The target is eL30, a protein of the eukaryotic large ribosomal subunit. Its site is a mostly helical surface where tyrosines and other hydrophobic side chains lie among charged ones.

Target sequence: MAPVKSQESINQKLALVIKSGKYTLGYKSTVKSLRQGKSKLIIIAANTPVLRKSELEYYAMLSKTKVYYFQGGNNELGTAVGKLFRVGVVSILEAGDSDILTTLA

Starting minibinder, 79 residues: QEEEEEEEEEDEAEIAFLRFVSRLLEDLGPERRRRYRRLFRRFYRRLRAAGVDPFDAFEAFIEILEAALEEEEEEEEEQ

Backbone model:
């Protein structure tokens, strides 16, 4: 039976990246990681403005980096990565013990 | 020998750029969309031909886009 990619499952995989992997948060650091070729996956919050999302998609296409569209806004994504502030985009550099890259990338 | 350079990789960067432009111009009428798309493609191609990498070429485009949008807003506000 194929695995179900529920939002709860994604949140658990993200939490493990935060504990055991390498990541960066925010637009500027994400673009930098894409330019450097270090990003393996980016995750974009659902309430990201269309133009900003399209800019991220351009950079991701150049870097051949997969894009996951988070099924929650920047409040929910911030909570998912263990922060008390809003997070619009996350760049995963190393998954650590998480299977997030094999699941989504 | 057939020493023509391979241009296939540059086509991928331009395809990504034109995809962004299509989204940007989606709400314009067909004449303005065609005009701006031609201008933007020409600008991007000139930079790429001069050796500017796709990241820098896109950033230069965004700067021009911001300036053009500001000029149109000023003209509309000043009747």

At the start, binder A16, F17 and F20 on helix 1 and F55 and F58 on helix 3 cover the surface around target Y58. Binder D53, D56 and E59 form salt bridges with target R35. All structures here are modeled, so every effect on binding is a prediction rather than a measurement.

## Design 1

What do the binder swaps R19E/D56Y do to the starting design?

Predicted affinity decreases sharply. Binder R19 rests against target M61, whereas glutamate finds no steady partner. Tyrosine at 56 still touches target R35 but cannot replace the salt bridge. Either change could be responsible.

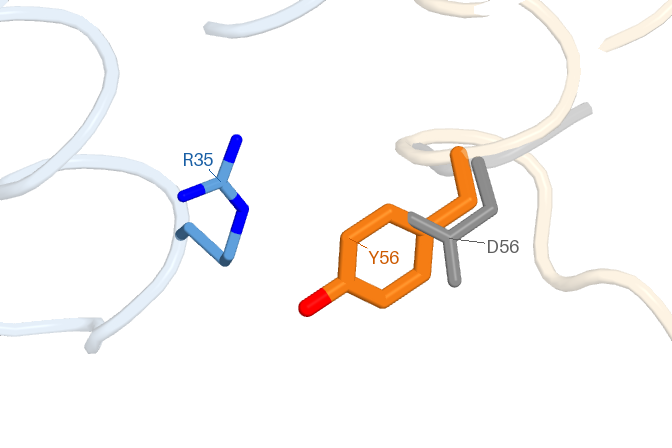
D56Y beside target R35, with the old side chain gray, the new one orange and the target residue blue. These views use one predicted model apiece and draw its polar contacts as dashes; the discussion ignores those that don't recur across predictions.

## Design 2

How does A13F/R19V, on helix 1, fare?

The predicted loss is large, and the binder has no reliable placement. Its A13 only grazes target Y58 and L62, so a phenyl ring may not fit there. Valine may also be too short to reach target M61 as R19 does.

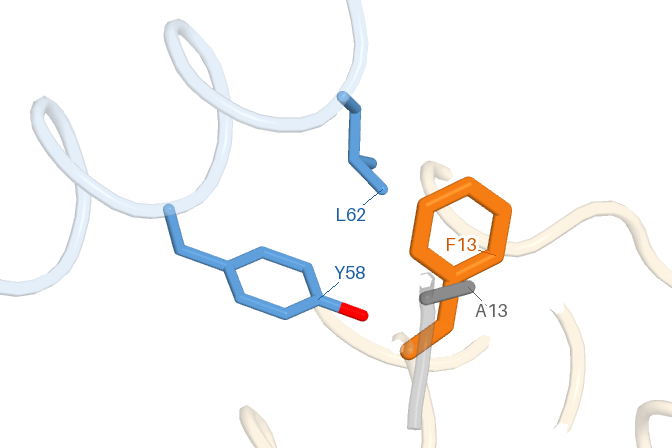
A13F with target Y58 and L62.

## Design 3

What follows from introducing aspartates with E12D/Y44D?

Predicted affinity falls steeply, leaving no trustworthy model of the complex. Binder E12 lies at the fringe, by target K64, while Y44 on helix 2 hydrogen-bonds to target Y58. A short aspartate probably cannot preserve that bond.

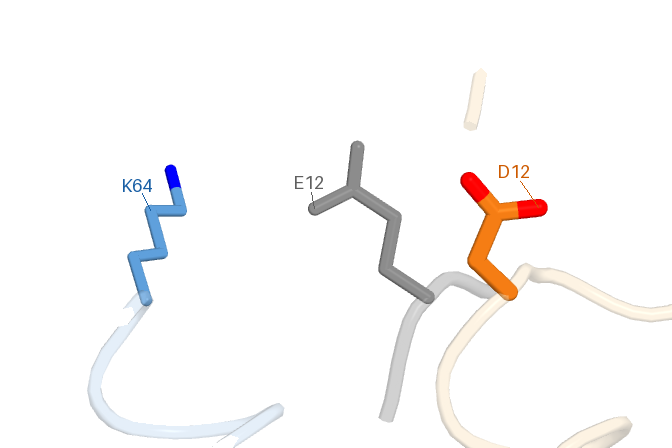
E12D near target K64, overlaid on the earlier design's pose.

## Design 4

Does P54A/F58Y, on helix 3, help or hurt?

It brings a large predicted loss. Alanine keeps the backbone hydrogen bond to target Y58, and the new tyrosine retains its predecessor's packing while hydrogen-bonding to target E55. Binder R23 and L24 gain contacts too, so the contacts do not explain the result.

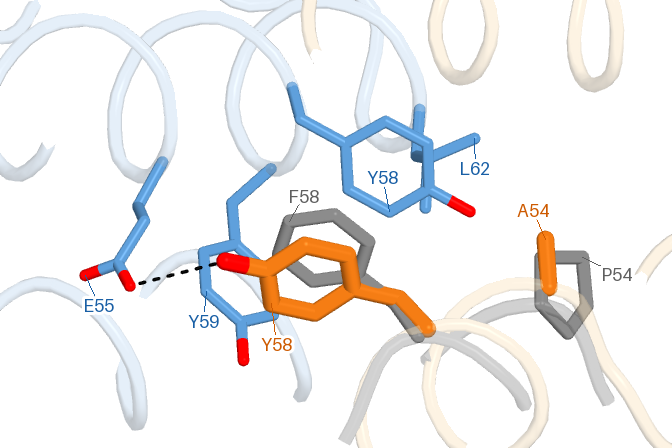
P54A/F58Y among target E55, Y58, Y59 and L62.

## Design 5

What if F17Y/L24E makes helix 1 more polar?

Predicted affinity decreases greatly, and the binding mode becomes uncertain. Binder F17 originally lies against target Y58, and L24 brushes target L51. A hydroxyl or a charge may be costly to bury near these partners.

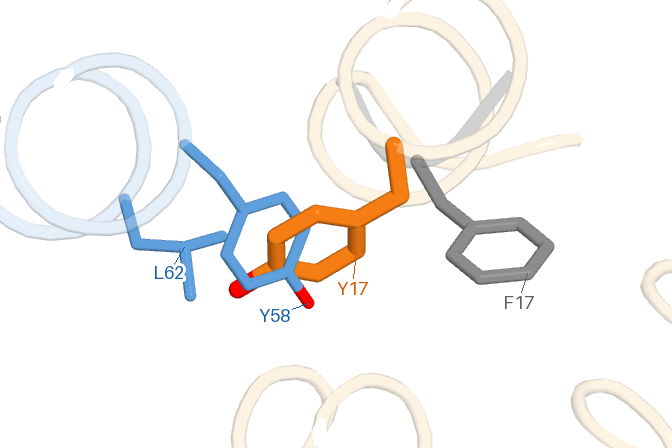
F17Y with target Y58 and L62, overlaid on the earlier design's pose.

## Design 6

How does the binder respond to F17I/I62R?

A large predicted loss follows, with no dependable pose. Isoleucine removes the ring that meets target Y58. Binder I62 sits just within reach of target E55, but any attraction arginine might offer there does not rescue the pair.

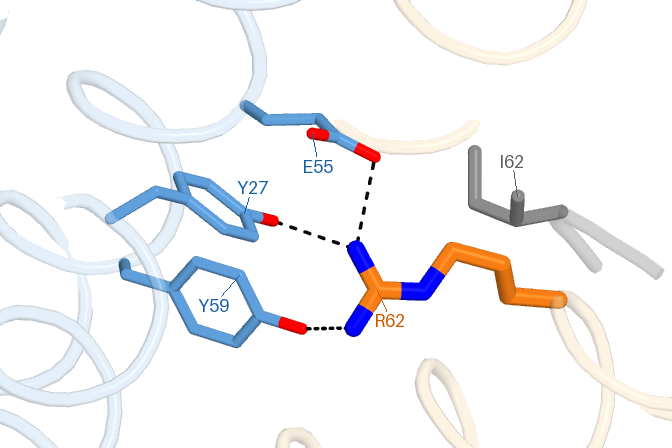
I62R with target Y27, E55 and Y59.

## Design 7

What is the effect of Q1D/A16G?

Predicted affinity is about unchanged, so the start remains the best design so far. Binder position 1 has no steady contact either way, and glycine gives up most of A16's packing against target Y58 and M61. Other shifts may balance out: for example, the backbone hydrogen bond to target Y58 passes from binder P54 to A13, and binder L24 settles against target L51.

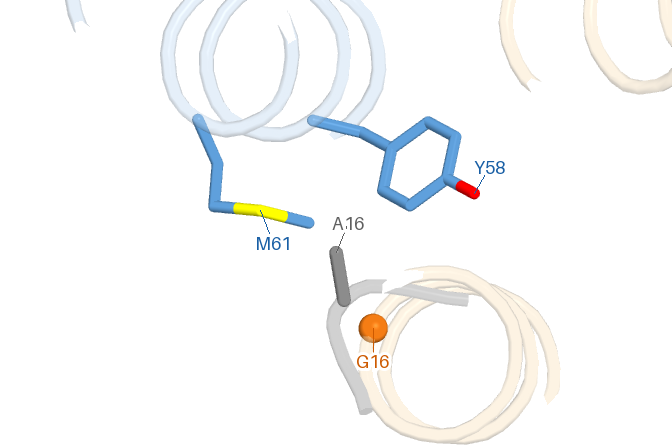
A16G beside target Y58 and M61.

## Design 8

What comes of the bulkier side chains in A13L/E59W?

Predicted affinity drops heavily, and the complex cannot be modeled with confidence. Tryptophan removes the charge that pairs binder E59 with target R35, while leucine may crowd target Y58 and L62.

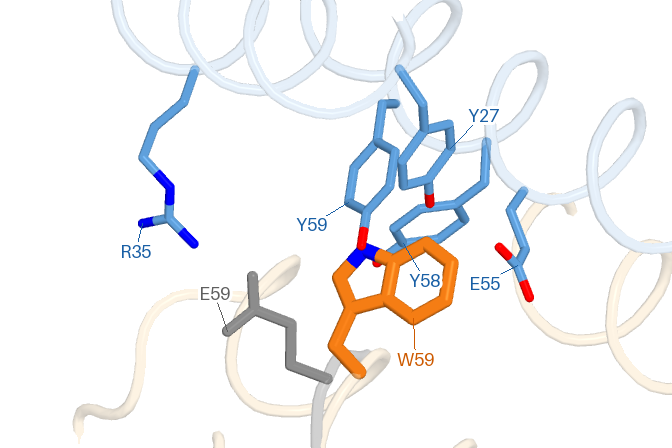
E59W with target Y27, R35, E55, Y58 and Y59, overlaid on the earlier design's pose.

## Design 9

What happens when F58M/I62M puts methionines on helix 3?

Predicted affinity increases, making this the best design so far, and both swaps carry forward. Binder M58 stays against target Y58 and Y59 but lets go of target E55, which binder M62 now covers. Binder R23 also gains a hydrogen bond to target S54, and F55 reaches target V31. Flexible methionines may follow this surface more closely, though neither can be credited alone.

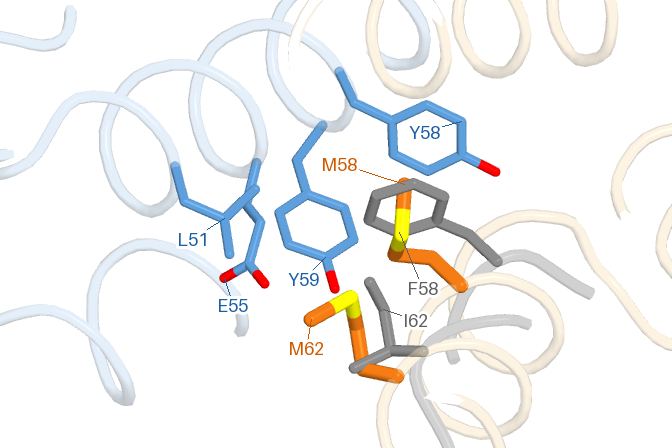
F58M/I62M with target L51, E55, Y58 and Y59.

## Design 10

With the methionines in place, what does F20I/F55W do?

It causes a large predicted loss. At binder position 20, isoleucine trades target L51 and E55 for Y58 while keeping S54. Tryptophan at 55 retains most of the phenylalanine's partners but exchanges target V31 for S63, suggesting that the larger ring sits differently.

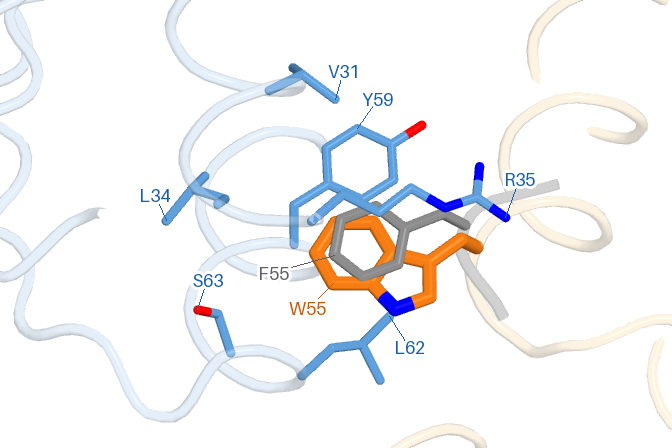
F55W among target V31, L34, R35, Y59, L62 and S63.

## Design 11

How does A16G/L47M compare with the best design so far?

Predicted affinity decreases. Glycine again loosens contact with target Y58 and M61, and binder F55 slips off target V31. Neither side chain at binder position 47 steadily touches the target. Since A16G is tolerated in design 7, the loss may reflect L47M or the changed background.

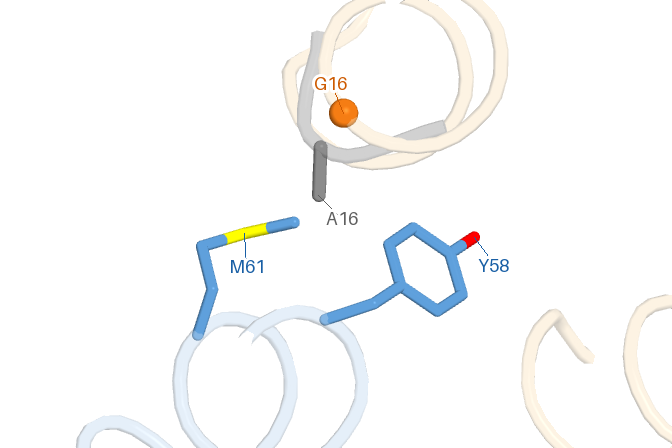
A16G next to target Y58 and M61.

## Design 12

Where does L24V/D53K lead?

The result is a large predicted loss. Lysine in the binder's loop forfeits the salt bridge to target R35 and puts a positive charge where a negative one seems suited. Valine, like leucine, only skims target L51, and binder R23 loses contact with target V50.

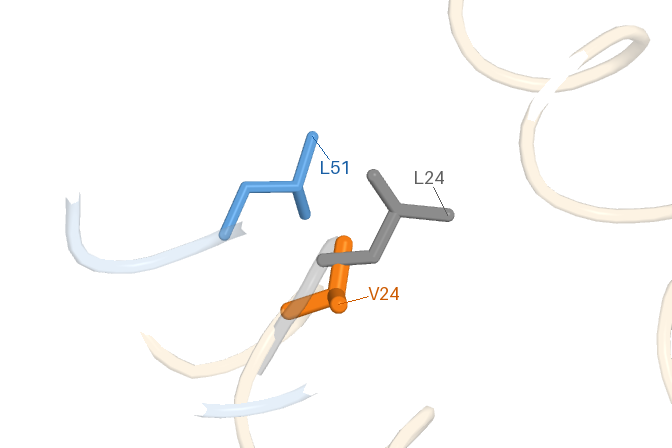
L24V beside target L51.

## Design 13

What results from F20I/E59R, which includes a charge reversal?

There is a predicted gain, and both swaps join the methionines in the best design so far. Binder I20 leaves target L51 and E55 and lies against target S54, Y58 and M61. Binder R59 gives up the bridge to target R35 for one to target E55, plus a hydrogen bond to target Y27. Binder L65 now covers target L51.

These contacts apparently outweigh lost ones at binder R23 and F55, as well as like charges drawing close: binder R59 with target R52, and binder E66 with target E55. F20I also appears in design 10, so it does not guarantee a gain.

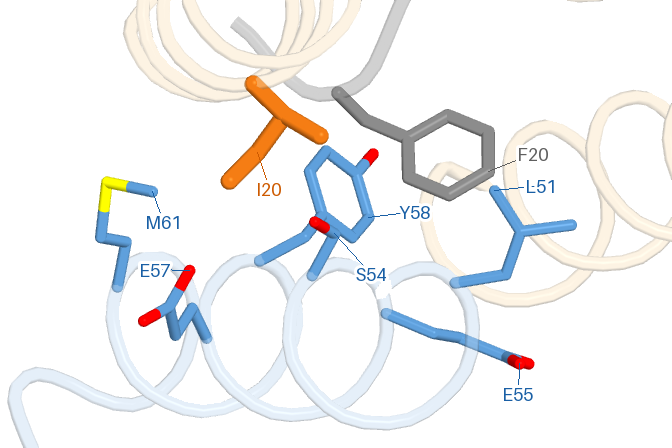
F20I with target L51, S54, E55, E57, Y58 and M61.

## Design 14

On this new background, how does A13P/F55W perform?

Predicted affinity decreases steeply, and no convincing pose emerges. Proline may distort helix 1, while tryptophan may fit poorly where binder F55 nestles among target L34, R35, Y59 and L62.

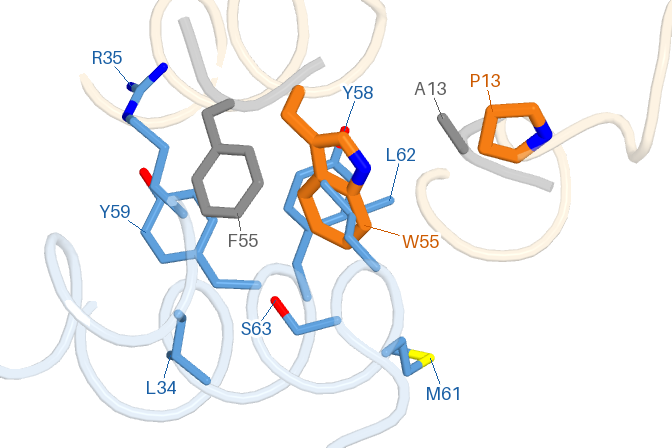
A13P/F55W with target residues including L34, R35, Y58, Y59 and L62, overlaid on the earlier design's pose.

## Design 15

What does D27R/F55W change?

It too gives a large predicted loss, with the binder's placement unresolved. Binder D27 is a loop residue without a steady target contact, which casts suspicion on the tryptophan, although the charge reversal could act indirectly.

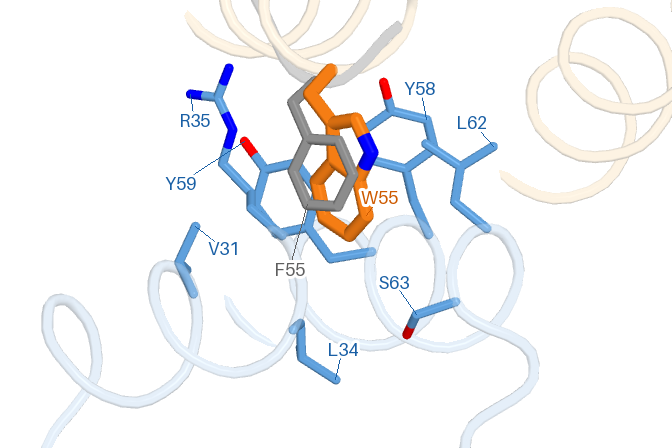
F55W with target V31, L34, R35, Y58, Y59, L62 and S63.

## Design 16

How do the aromatic swaps Y44F/F55W turn out?

Predicted affinity is far lower, and the pose is again doubtful. Phenylalanine lacks the hydroxyl that links binder Y44 to target Y58. Every design containing F55W shows a large predicted loss, suggesting a size limit there, though that swap is never tested alone.

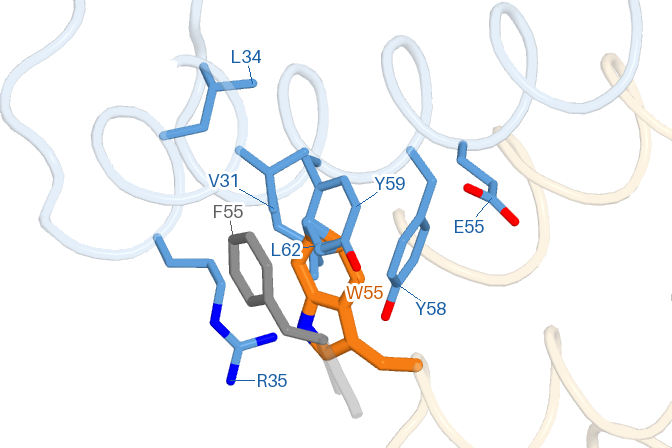
F55W with target V31, L34, R35, E55, Y58, Y59 and L62.

## Design 17

What about the loop swaps G29P/D53S?

The predicted loss is large. Binder position 29 stays off the interface, while serine at 53 loses the salt bridge to target R35. Binder R23 and R59 gain packing, but E12, F17 and I20 lose contacts with target K64, Y58 and M61, respectively. Together with design 12, this suggests that the negative charge at 53 matters.

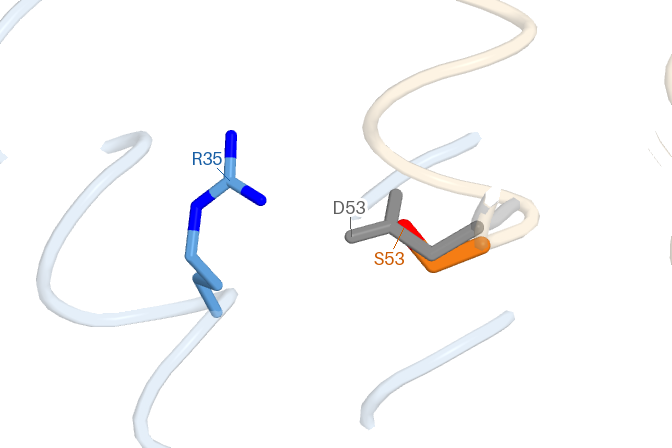
D53S beside target R35.

## Design 18

Which way does R32K/A60I move the prediction?

Predicted affinity stays about level, and the swaps are not kept. Neither binder position makes a steady target contact before or after, which fits the lack of change.

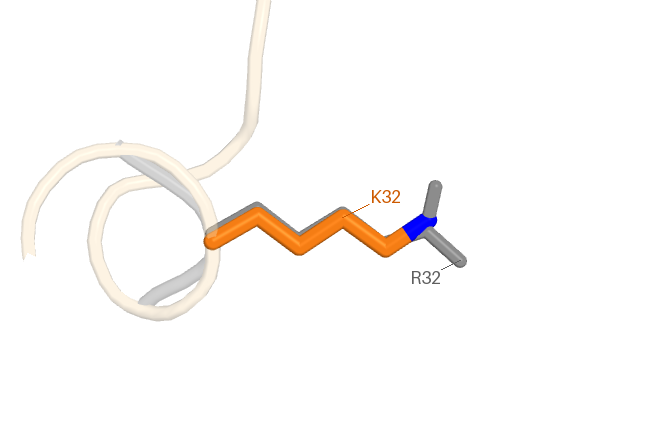
R32K, with no target residue close enough to draw.

## What this target wants

The best overall is design 13, carrying F20I/F58M/E59R/I62M, with a large predicted gain over the start and a confidently modeled interface.

Final sequence: QEEEEEEEEEDEAEIAFLRIVSRLLEDLGPERRRRYRRLFRRFYRRLRAAGVDPFDAMRAFMEILEAALEEEEEEEEEQ

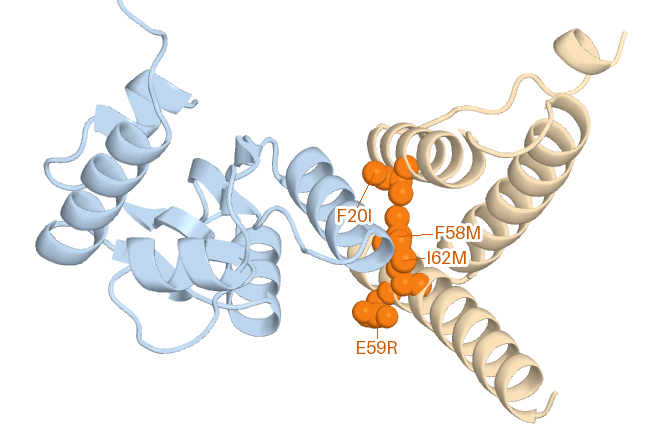
The final complex, with the target pale blue, the binder pale orange and side chains that differ from the start as orange spheres.

The predictions favor a hydrophobic center: binder A16, F17, I20 and M58 around target Y58, with hydrogen bonds to that tyrosine from binder Y44 and the P54 backbone. Phenylalanine at binder position 55 suits the patch formed by target L34, R35, Y59 and L62, while binder L24, M62, L65 and L69 cover target L51.

Around this center they favor complementary charges: binder D53 and D56 for target R35, R59 for target E55, R23 for target E57, and E12 for target K64.

They disfavor tryptophan at binder position 55, losing the acid at 53 or 56, removing the Y44 hydroxyl, replacing F17, and putting bulk or proline at 13. Because the swaps come in pairs, each of these warnings remains an inference.